The target was a double-stranded DNA-binding protein from Nitrososphaerota: MSEDKELEMLKQKKIKELMKRIENQNKQINPKDILLTRLVDRGDEVLKIAETHYPKETEHIVNQLIQLIKDGKINNSVSGGELLSVFRNAGLRITVPTSISVSKDGKMTSLSDKLKGKKE

The starting binder was a 120-residue nanobody: EVQLVESGGGLVQPGGSLTLSCAASGFTISDFDMAWYRQAPGKKRELVAGVYGGGSTRYMDSVKGRFTISRDNAKNSVYLQMNSLRAEDTAVYYCAAWGYDSSGKYRFYWGQGTLVTVSS

In silico complex, binder last:
Amino acid sequence: MSEDKELEMLKQKKIKELMKRIENQNKQINPKDILLTRLVDRGDEVLKIAETHYPKETEHIVNQLIQLIKDGKINNSVSGGELLSVFRNAGLRITVPTSISVSKDGKMTSLSDKLKGKKE
Amino acid sequence: EVQLVESGGGLVQPGGSLTLSCAASGFTISDFDMAWYRQAPGKKRELVAGVYGGGSTRYMDSVKGRFTISRDNAKNSVYLQMNSLRAEDTAVYYCAAWGYDSSGKYRFYWGQGTLVTVSS
């Protein structure tokens, strides 16, 4: 009787250890990746700018967005415009540089052109 | 029973190519974000490439232009085409999925990994 009770407790302990190992494997994802995979339309650029200028505030806002995704309150992609709106509504002053956007399209940026083209 | 099973890993010379496959069972990948992660010895597991259910893709900077993630919802599978392989790409590669299951709960799933070794 007591040997059967000890065996049952050992089995339950092993089951708990297995479930904990599975949960720990699932927790190896960097939570930020949940948001990063959803970013579209220059959202990754907006996020990088926010992180550079407001690292702690951005981390807090990103964690809130991740929780909304996990709670099912955000069910679709997050555009750069939407993300920029979120940051600005939180009081962060974020500007997307036009020269960086133009250089991604393979032409000299308007800023680059102003520095070079005004040599005339 | 939910499973992600990776295959296609192996030993390859620098400059070579491999195609990794991830077959899902127990759930339908069309409702999930899918990703490949890798973990090199002594390093944290890191996102390599992701694909959102709407088709948007994301890559870490060091693999852009060399790796291509794709999903085939009809085969319930995700692929990672790896070209121009380098020694620093040596790692265990993991397939991952996250999203809502049929009961409306947010889930994370991991495969067990496939080893890629890039060596002369």

The site combined helices and loops. Target I29 and I34 formed a hydrophobic patch under the nanobody's CDR3, target R38 paired with an aspartate in CDR1, and target L36, N76 and S77 met CDR2. Target K70 lay against CDR3. All structures and effects described here were predicted, and none was measured. Numbering runs sequentially along each chain and follows no antibody scheme. Each candidate was built on, and compared with, the best design so far, called the template.

The first candidate carried Y100->F in CDR3, where the tyrosine had only grazed target K70, D71 and G72. The substitution was predicted to improve binding, and it entered the template. The phenylalanine packed against target K70 and G72, perhaps because the ring could settle closer without its hydroxyl.

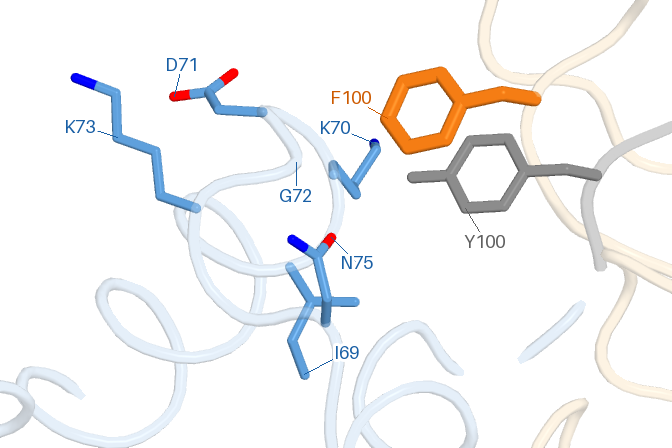
Y100->F, with the old side chain in gray, the new one in orange and target residues, including K70, D71 and G72, in blue. Throughout, dashed lines are the polar contacts of just the one model drawn; the text goes by what most predictions agree on, which may be fewer bonds.

Next, R58->N in CDR2 was combined with F108->N in CDR3. The arginine had rested on target L36, and the phenylalanine on target I29 and I34. Together they were expected to enhance affinity greatly, and both were kept. Binder N58 only brushed target L36 and T37, while N108 stayed against target I29 and hydrogen-bonded to the backbone of target K27. The backbone of binder G111 gained a hydrogen bond to target N24, although binder R45 came near the like charge of K27. The new hydrogen bonds may explain the gain, but neither substitution could be credited alone.

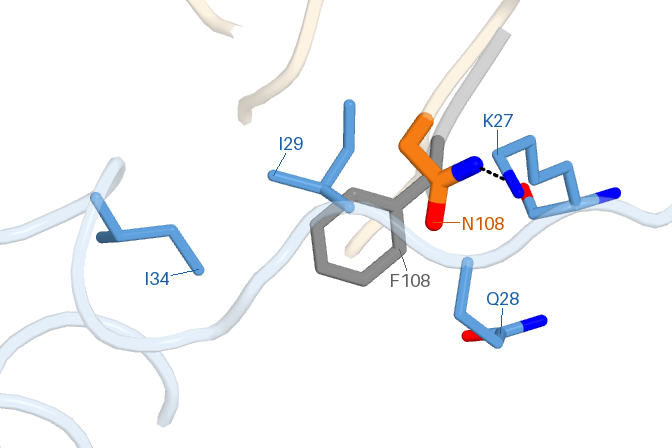
F108->N beside target K27, Q28, I29 and I34.

In CDR1, D33->G removed the aspartate that lay against target T37 and R38 and formed a salt bridge with the latter. This was predicted to impair binding severely, and the template stood. The complex could no longer be modelled with confidence, suggesting that the charge pair helped to anchor the nanobody.

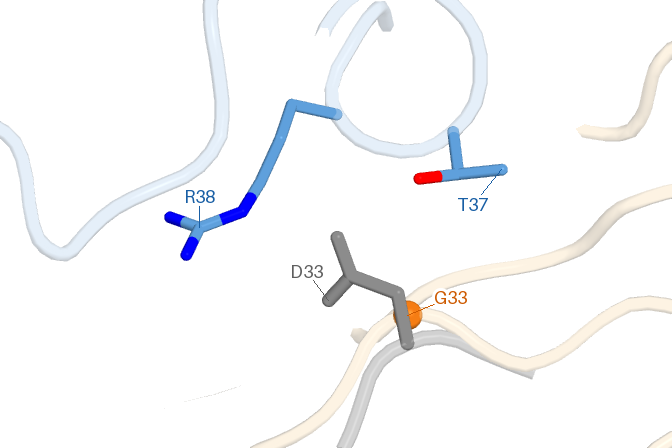
Binder D33->G with target T37 and R38.

Y106->R replaced the CDR3 tyrosine that leaned on target K70. Affinity was expected to fall sharply, so the tyrosine stayed. No reliable placement of the binder emerged. An aromatic ring can lie along the hydrocarbon part of a lysine, whereas arginine would probably bring two positive charges together.

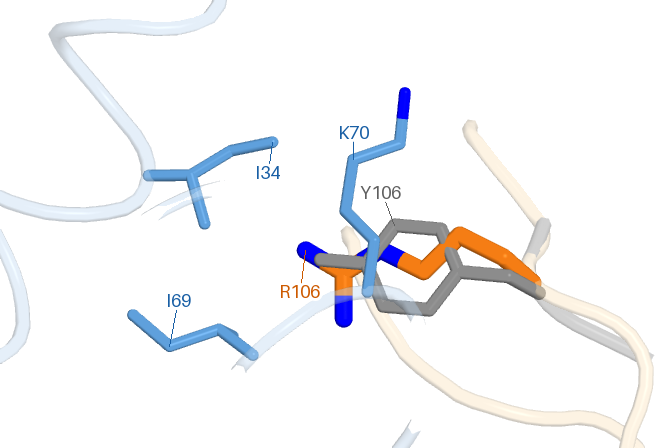
Y106->R, laid onto the earlier design's pose, with target I34, I69 and K70.

S56->M lengthened a CDR2 residue that had been in slight contact with target V40. It was predicted to impair binding and was dropped. The methionine did pack on V40, and binder N58 gained contacts with target T37. However, binder D33 lost its packing on target R38, and binder Y52 its hydrogen bond to the backbone of target N75. Those losses may have outweighed the new hydrophobic contact.

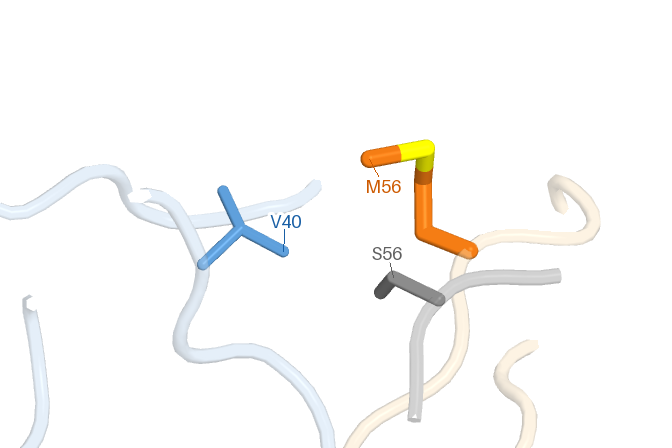
S56->M next to target V40.

G50->A added a methyl group in CDR2, where the glycine just reached target T37. The candidate was expected to have much lower affinity and was set aside. The alanine made no lasting contact, and the nanobody shifted, with binder D33 leaving target T37 and R38 to pair with target K70. The original arrangement probably left little room for a side chain here.

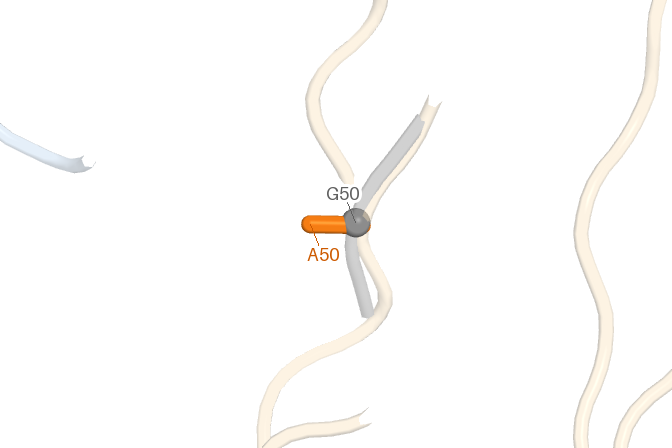
G50->A, with the old binder laid onto the new pose and no target residue near enough to be drawn.

N58->S shortened the asparagine that lightly touched target L36 and T37. This was predicted to impair binding strongly, and N58 remained. The pose moved again: the serine ended up at the edge of target R38 and I69, and binder D33 traded R38 for target K70. The asparagine's faint contacts did not explain so large an effect.

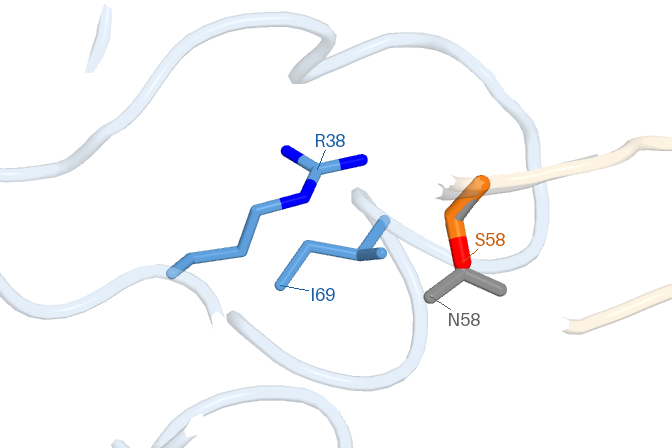
N58->S, with the old binder laid onto the new pose, near target R38 and I69.

Another candidate paired V51->L in CDR2 with F100->Q. The valine had skimmed target T37, and the phenylalanine had packed against target K70 and G72. The pair was expected to reduce affinity and was not retained. L51 made no consistent contact with the target, Q100 only grazed target K70, D71 and G72, and binder D33 lost its packing on T37. Either substitution could have loosened the fit.

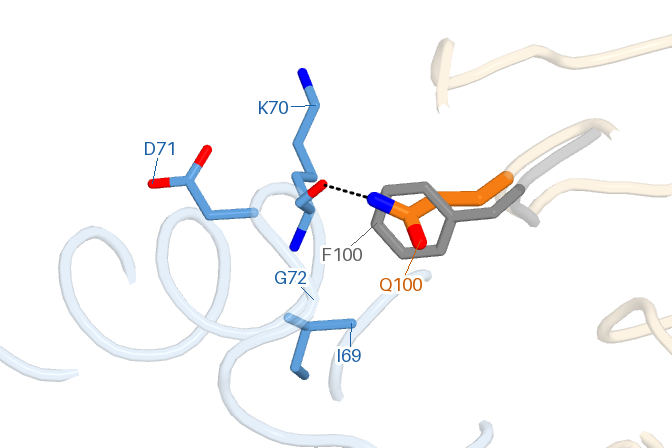
F100->Q beside target I69, K70, D71 and G72.

Y52->G removed a CDR2 ring that lay against target R38, N76 and S77 and hydrogen-bonded to the backbone of target N75 and S77. Binding was predicted to improve, and this candidate became the template. The glycine itself hardly reached target T37, but binder S56 now hydrogen-bonded to the T37 backbone and pressed against R38, while binder N58 settled on target L36. For all its contacts, the tyrosine may have held the rest of CDR2 away from the target.

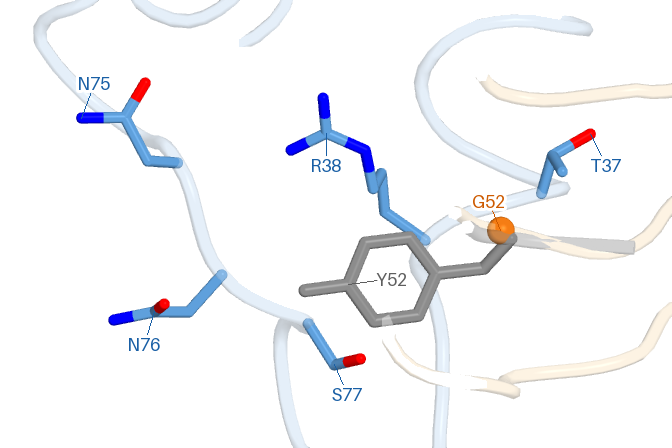
Y52->G with target T37, R38, N75, N76 and S77.

On that template, G50->I was tried with F100->T. The glycine had made marginal contact with target T37, and the ring had rested on target K70 and G72. The combination was expected to reduce affinity substantially and was discarded. I50 sat against target L36 and T37, and T100 barely reached K70. Binder D33 and S56 both lost their packing on target R38, and binder Y37 its packing on target I29, as though the isoleucine had wedged the surfaces apart, though this pair alone could not establish that.

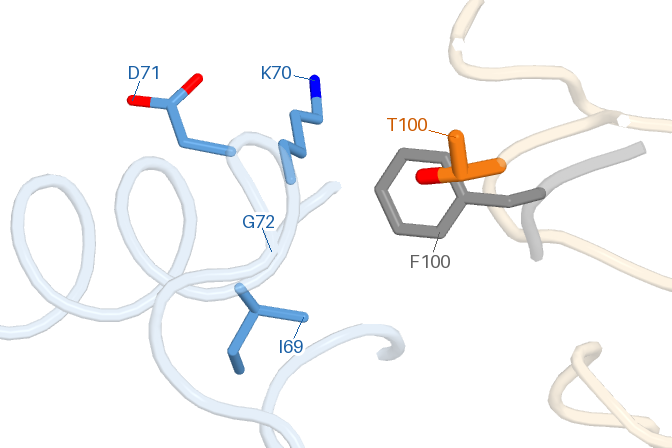
F100->T near target I69, K70, D71 and G72.

Binder D33->E added one methylene to the acid that sat against target T37 and paired with target R38. It was predicted to impair binding, so the aspartate was kept. The glutamate preserved the salt bridge and hydrogen-bonded to T37, but binder S56 lost its hold on T37 and R38, and binder Y37 came off target I29. Reach apparently mattered as well as charge.

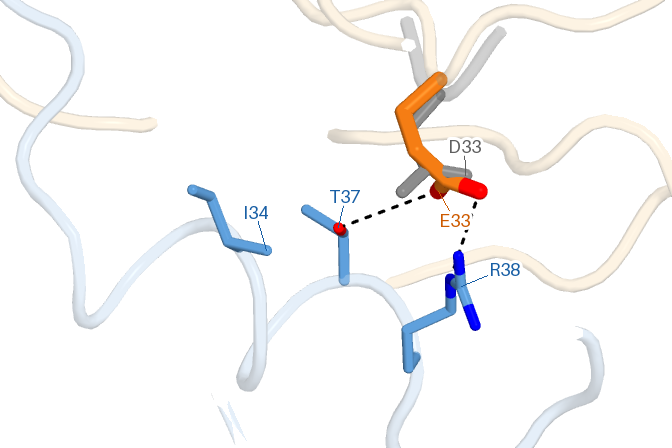
Binder D33->E with target I34, T37 and R38.

N58->Y and N108->F were then made together. N58 had rested on target L36, while N108 had packed against target I29 and bonded to the backbone of target K27. Predicted binding was about the same, and the template was unchanged. Y58 still lay on L36, and F108 exchanged the hydrogen bond for packing on target I34 as well as I29. Binder W98 gained contact with target D33, while binder D33 and Y37 lost some packing, so gains and losses may have cancelled.

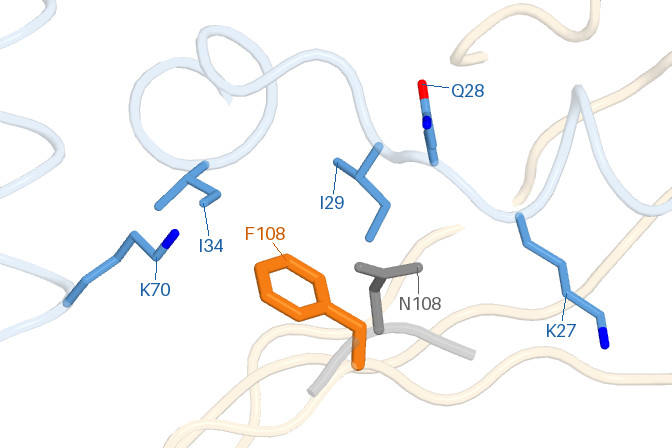
N108->F among target K27, Q28, I29, I34 and K70.

F100->N put a small amide in place of the ring on target K70 and G72. Expected affinity hardly moved, and F100 stayed. The asparagine hydrogen-bonded to the K70 backbone, which may have made up for the lost packing. Elsewhere, a salt bridge between binder D61 and target K48 disappeared without evident net cost.

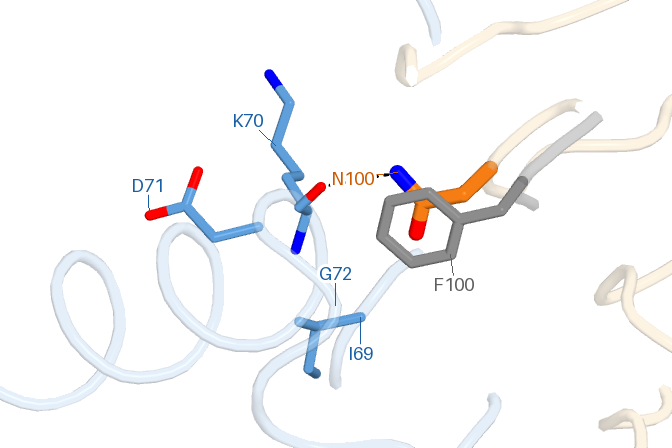
F100->N beside target I69, K70, D71 and G72.

F100->T, now on its own, removed the same ring from target K70 and G72. It was predicted to leave binding essentially unchanged and was not adopted. The threonine made only glancing contact with K70, so the ring seemed dispensable in this template. That pointed to G50->I as the main cause of the earlier pair's loss.

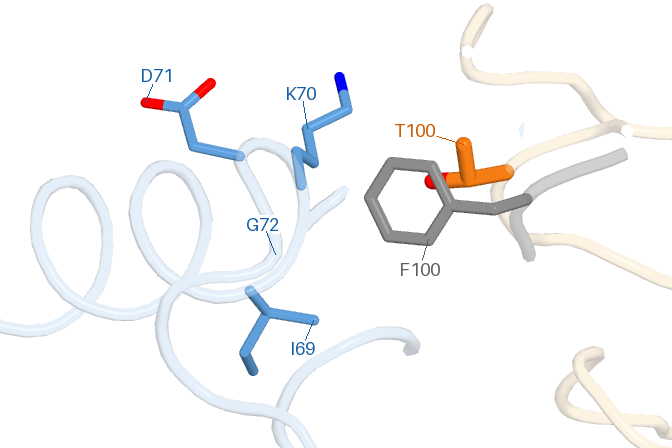
F100->T alone, with target I69, K70, D71 and G72.

N108->Y replaced the asparagine that lay on target I29 and hydrogen-bonded to the backbone of target K27. The substitution was expected neither to enhance nor to reduce affinity appreciably, so N108 remained. The tyrosine kept the contact with I29 and hydrogen-bonded to target K70 instead, while binder Y94 came against target N24 and binder W98 against target D33. One hydrogen bond may simply have stood in for the other.

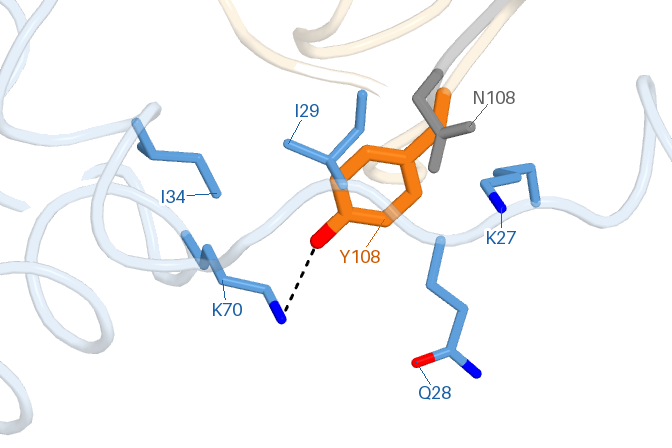
N108->Y with target K27, Q28, I29, I34 and K70.

With F100->K, a positive charge replaced the ring that met target K70 and G72. No appreciable change in affinity was expected, and the template held. The lysine lay against target D71 and hydrogen-bonded to its backbone, while binder W98 gained packing on target D33 and binder Y106 on target I34. This edge of the site appeared able to accommodate quite different side chains.

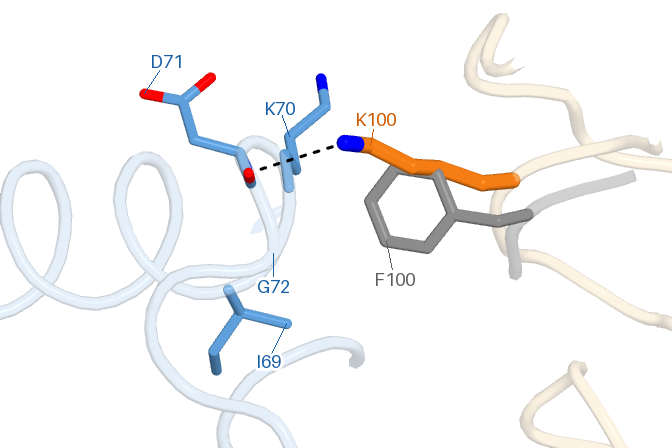
F100->K near target I69, K70, D71 and G72.

S56->N was combined with N108->G. The serine had hydrogen-bonded to the backbone of target T37 and leaned on target R38, while N108 had engaged target K27 and I29. The pair was predicted to impair binding, and neither was carried forward. N56 kept the backbone hydrogen bond and rested on target V40, but G108 made no lasting contact. Binder D33, Y37 and N58 lost their packing on target T37, I29 and L36, respectively. Uncovering I29 was a plausible cause, although the two substitutions could not be separated.

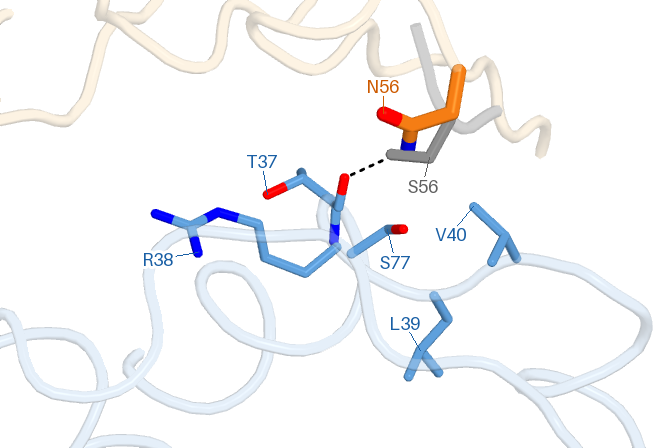
S56->N beside target T37, R38, L39, V40 and S77.

G50->Y was paired with F100->E, replacing the glycine that grazed target T37 and the ring that lay on target K70 and G72. This candidate was expected to lose a great deal of affinity, and the template stayed as it was. The binder could not be placed reliably. Crowding at position 50 would fit the alanine and isoleucine results, though an acid near target D71 might also have contributed.

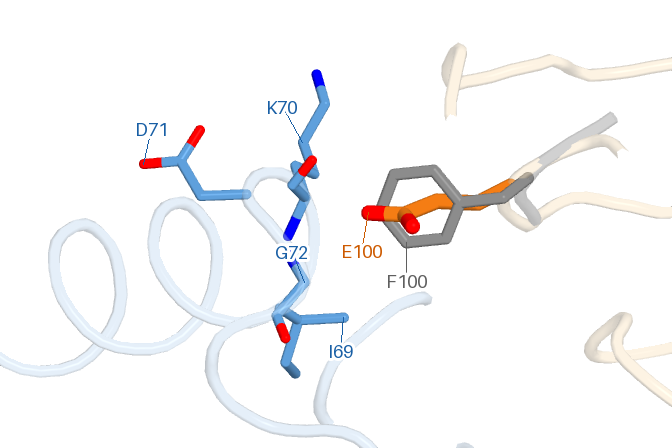
F100->E, laid onto the earlier design's pose, with target I69, K70, D71 and G72.

The best design overall carried Y52->G, R58->N, Y100->F and F108->N. It was predicted to bind far better than the starting nanobody, and its interface was modelled with confidence. Its sequence was: EVQLVESGGGLVQPGGSLTLSCAASGFTISDFDMAWYRQAPGKKRELVAGVGGGGSTNYMDSVKGRFTISRDNAKNSVYLQMNSLRAEDTAVYYCAAWGFDSSGKYRNYWGQGTLVTVSS

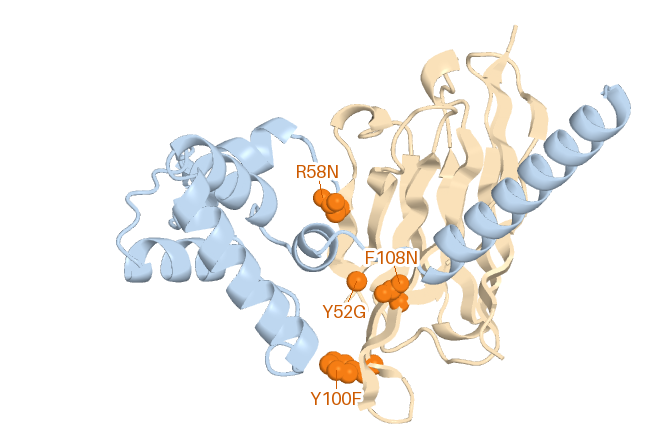
The whole final complex, with the target in pale blue, the binder in pale orange and the side chains that differ from the start as orange spheres.

Against this target, the predictions favored an aspartate at binder position 33, paired with target R38, and a compact CDR2 beside it. That meant glycine at 50 and 52, serine at 56 against target T37 and R38, and asparagine at 58 against target L36. They also favored tyrosine over arginine at 106, next to target K70. At 108 they supported a side chain that covered target I29 and offered a hydrogen bond, with asparagine and tyrosine doing about equally well. Binder Y37, W98 and W110 completed the modelled cover over I29, although they were never varied. Position 100 was more forgiving: phenylalanine was preferred to tyrosine, but asparagine, threonine and lysine matched it in the final template. The predictions argued against adding a side chain at 50, removing or lengthening the acid at 33, and placing methionine at 56, serine at 58 or arginine at 106.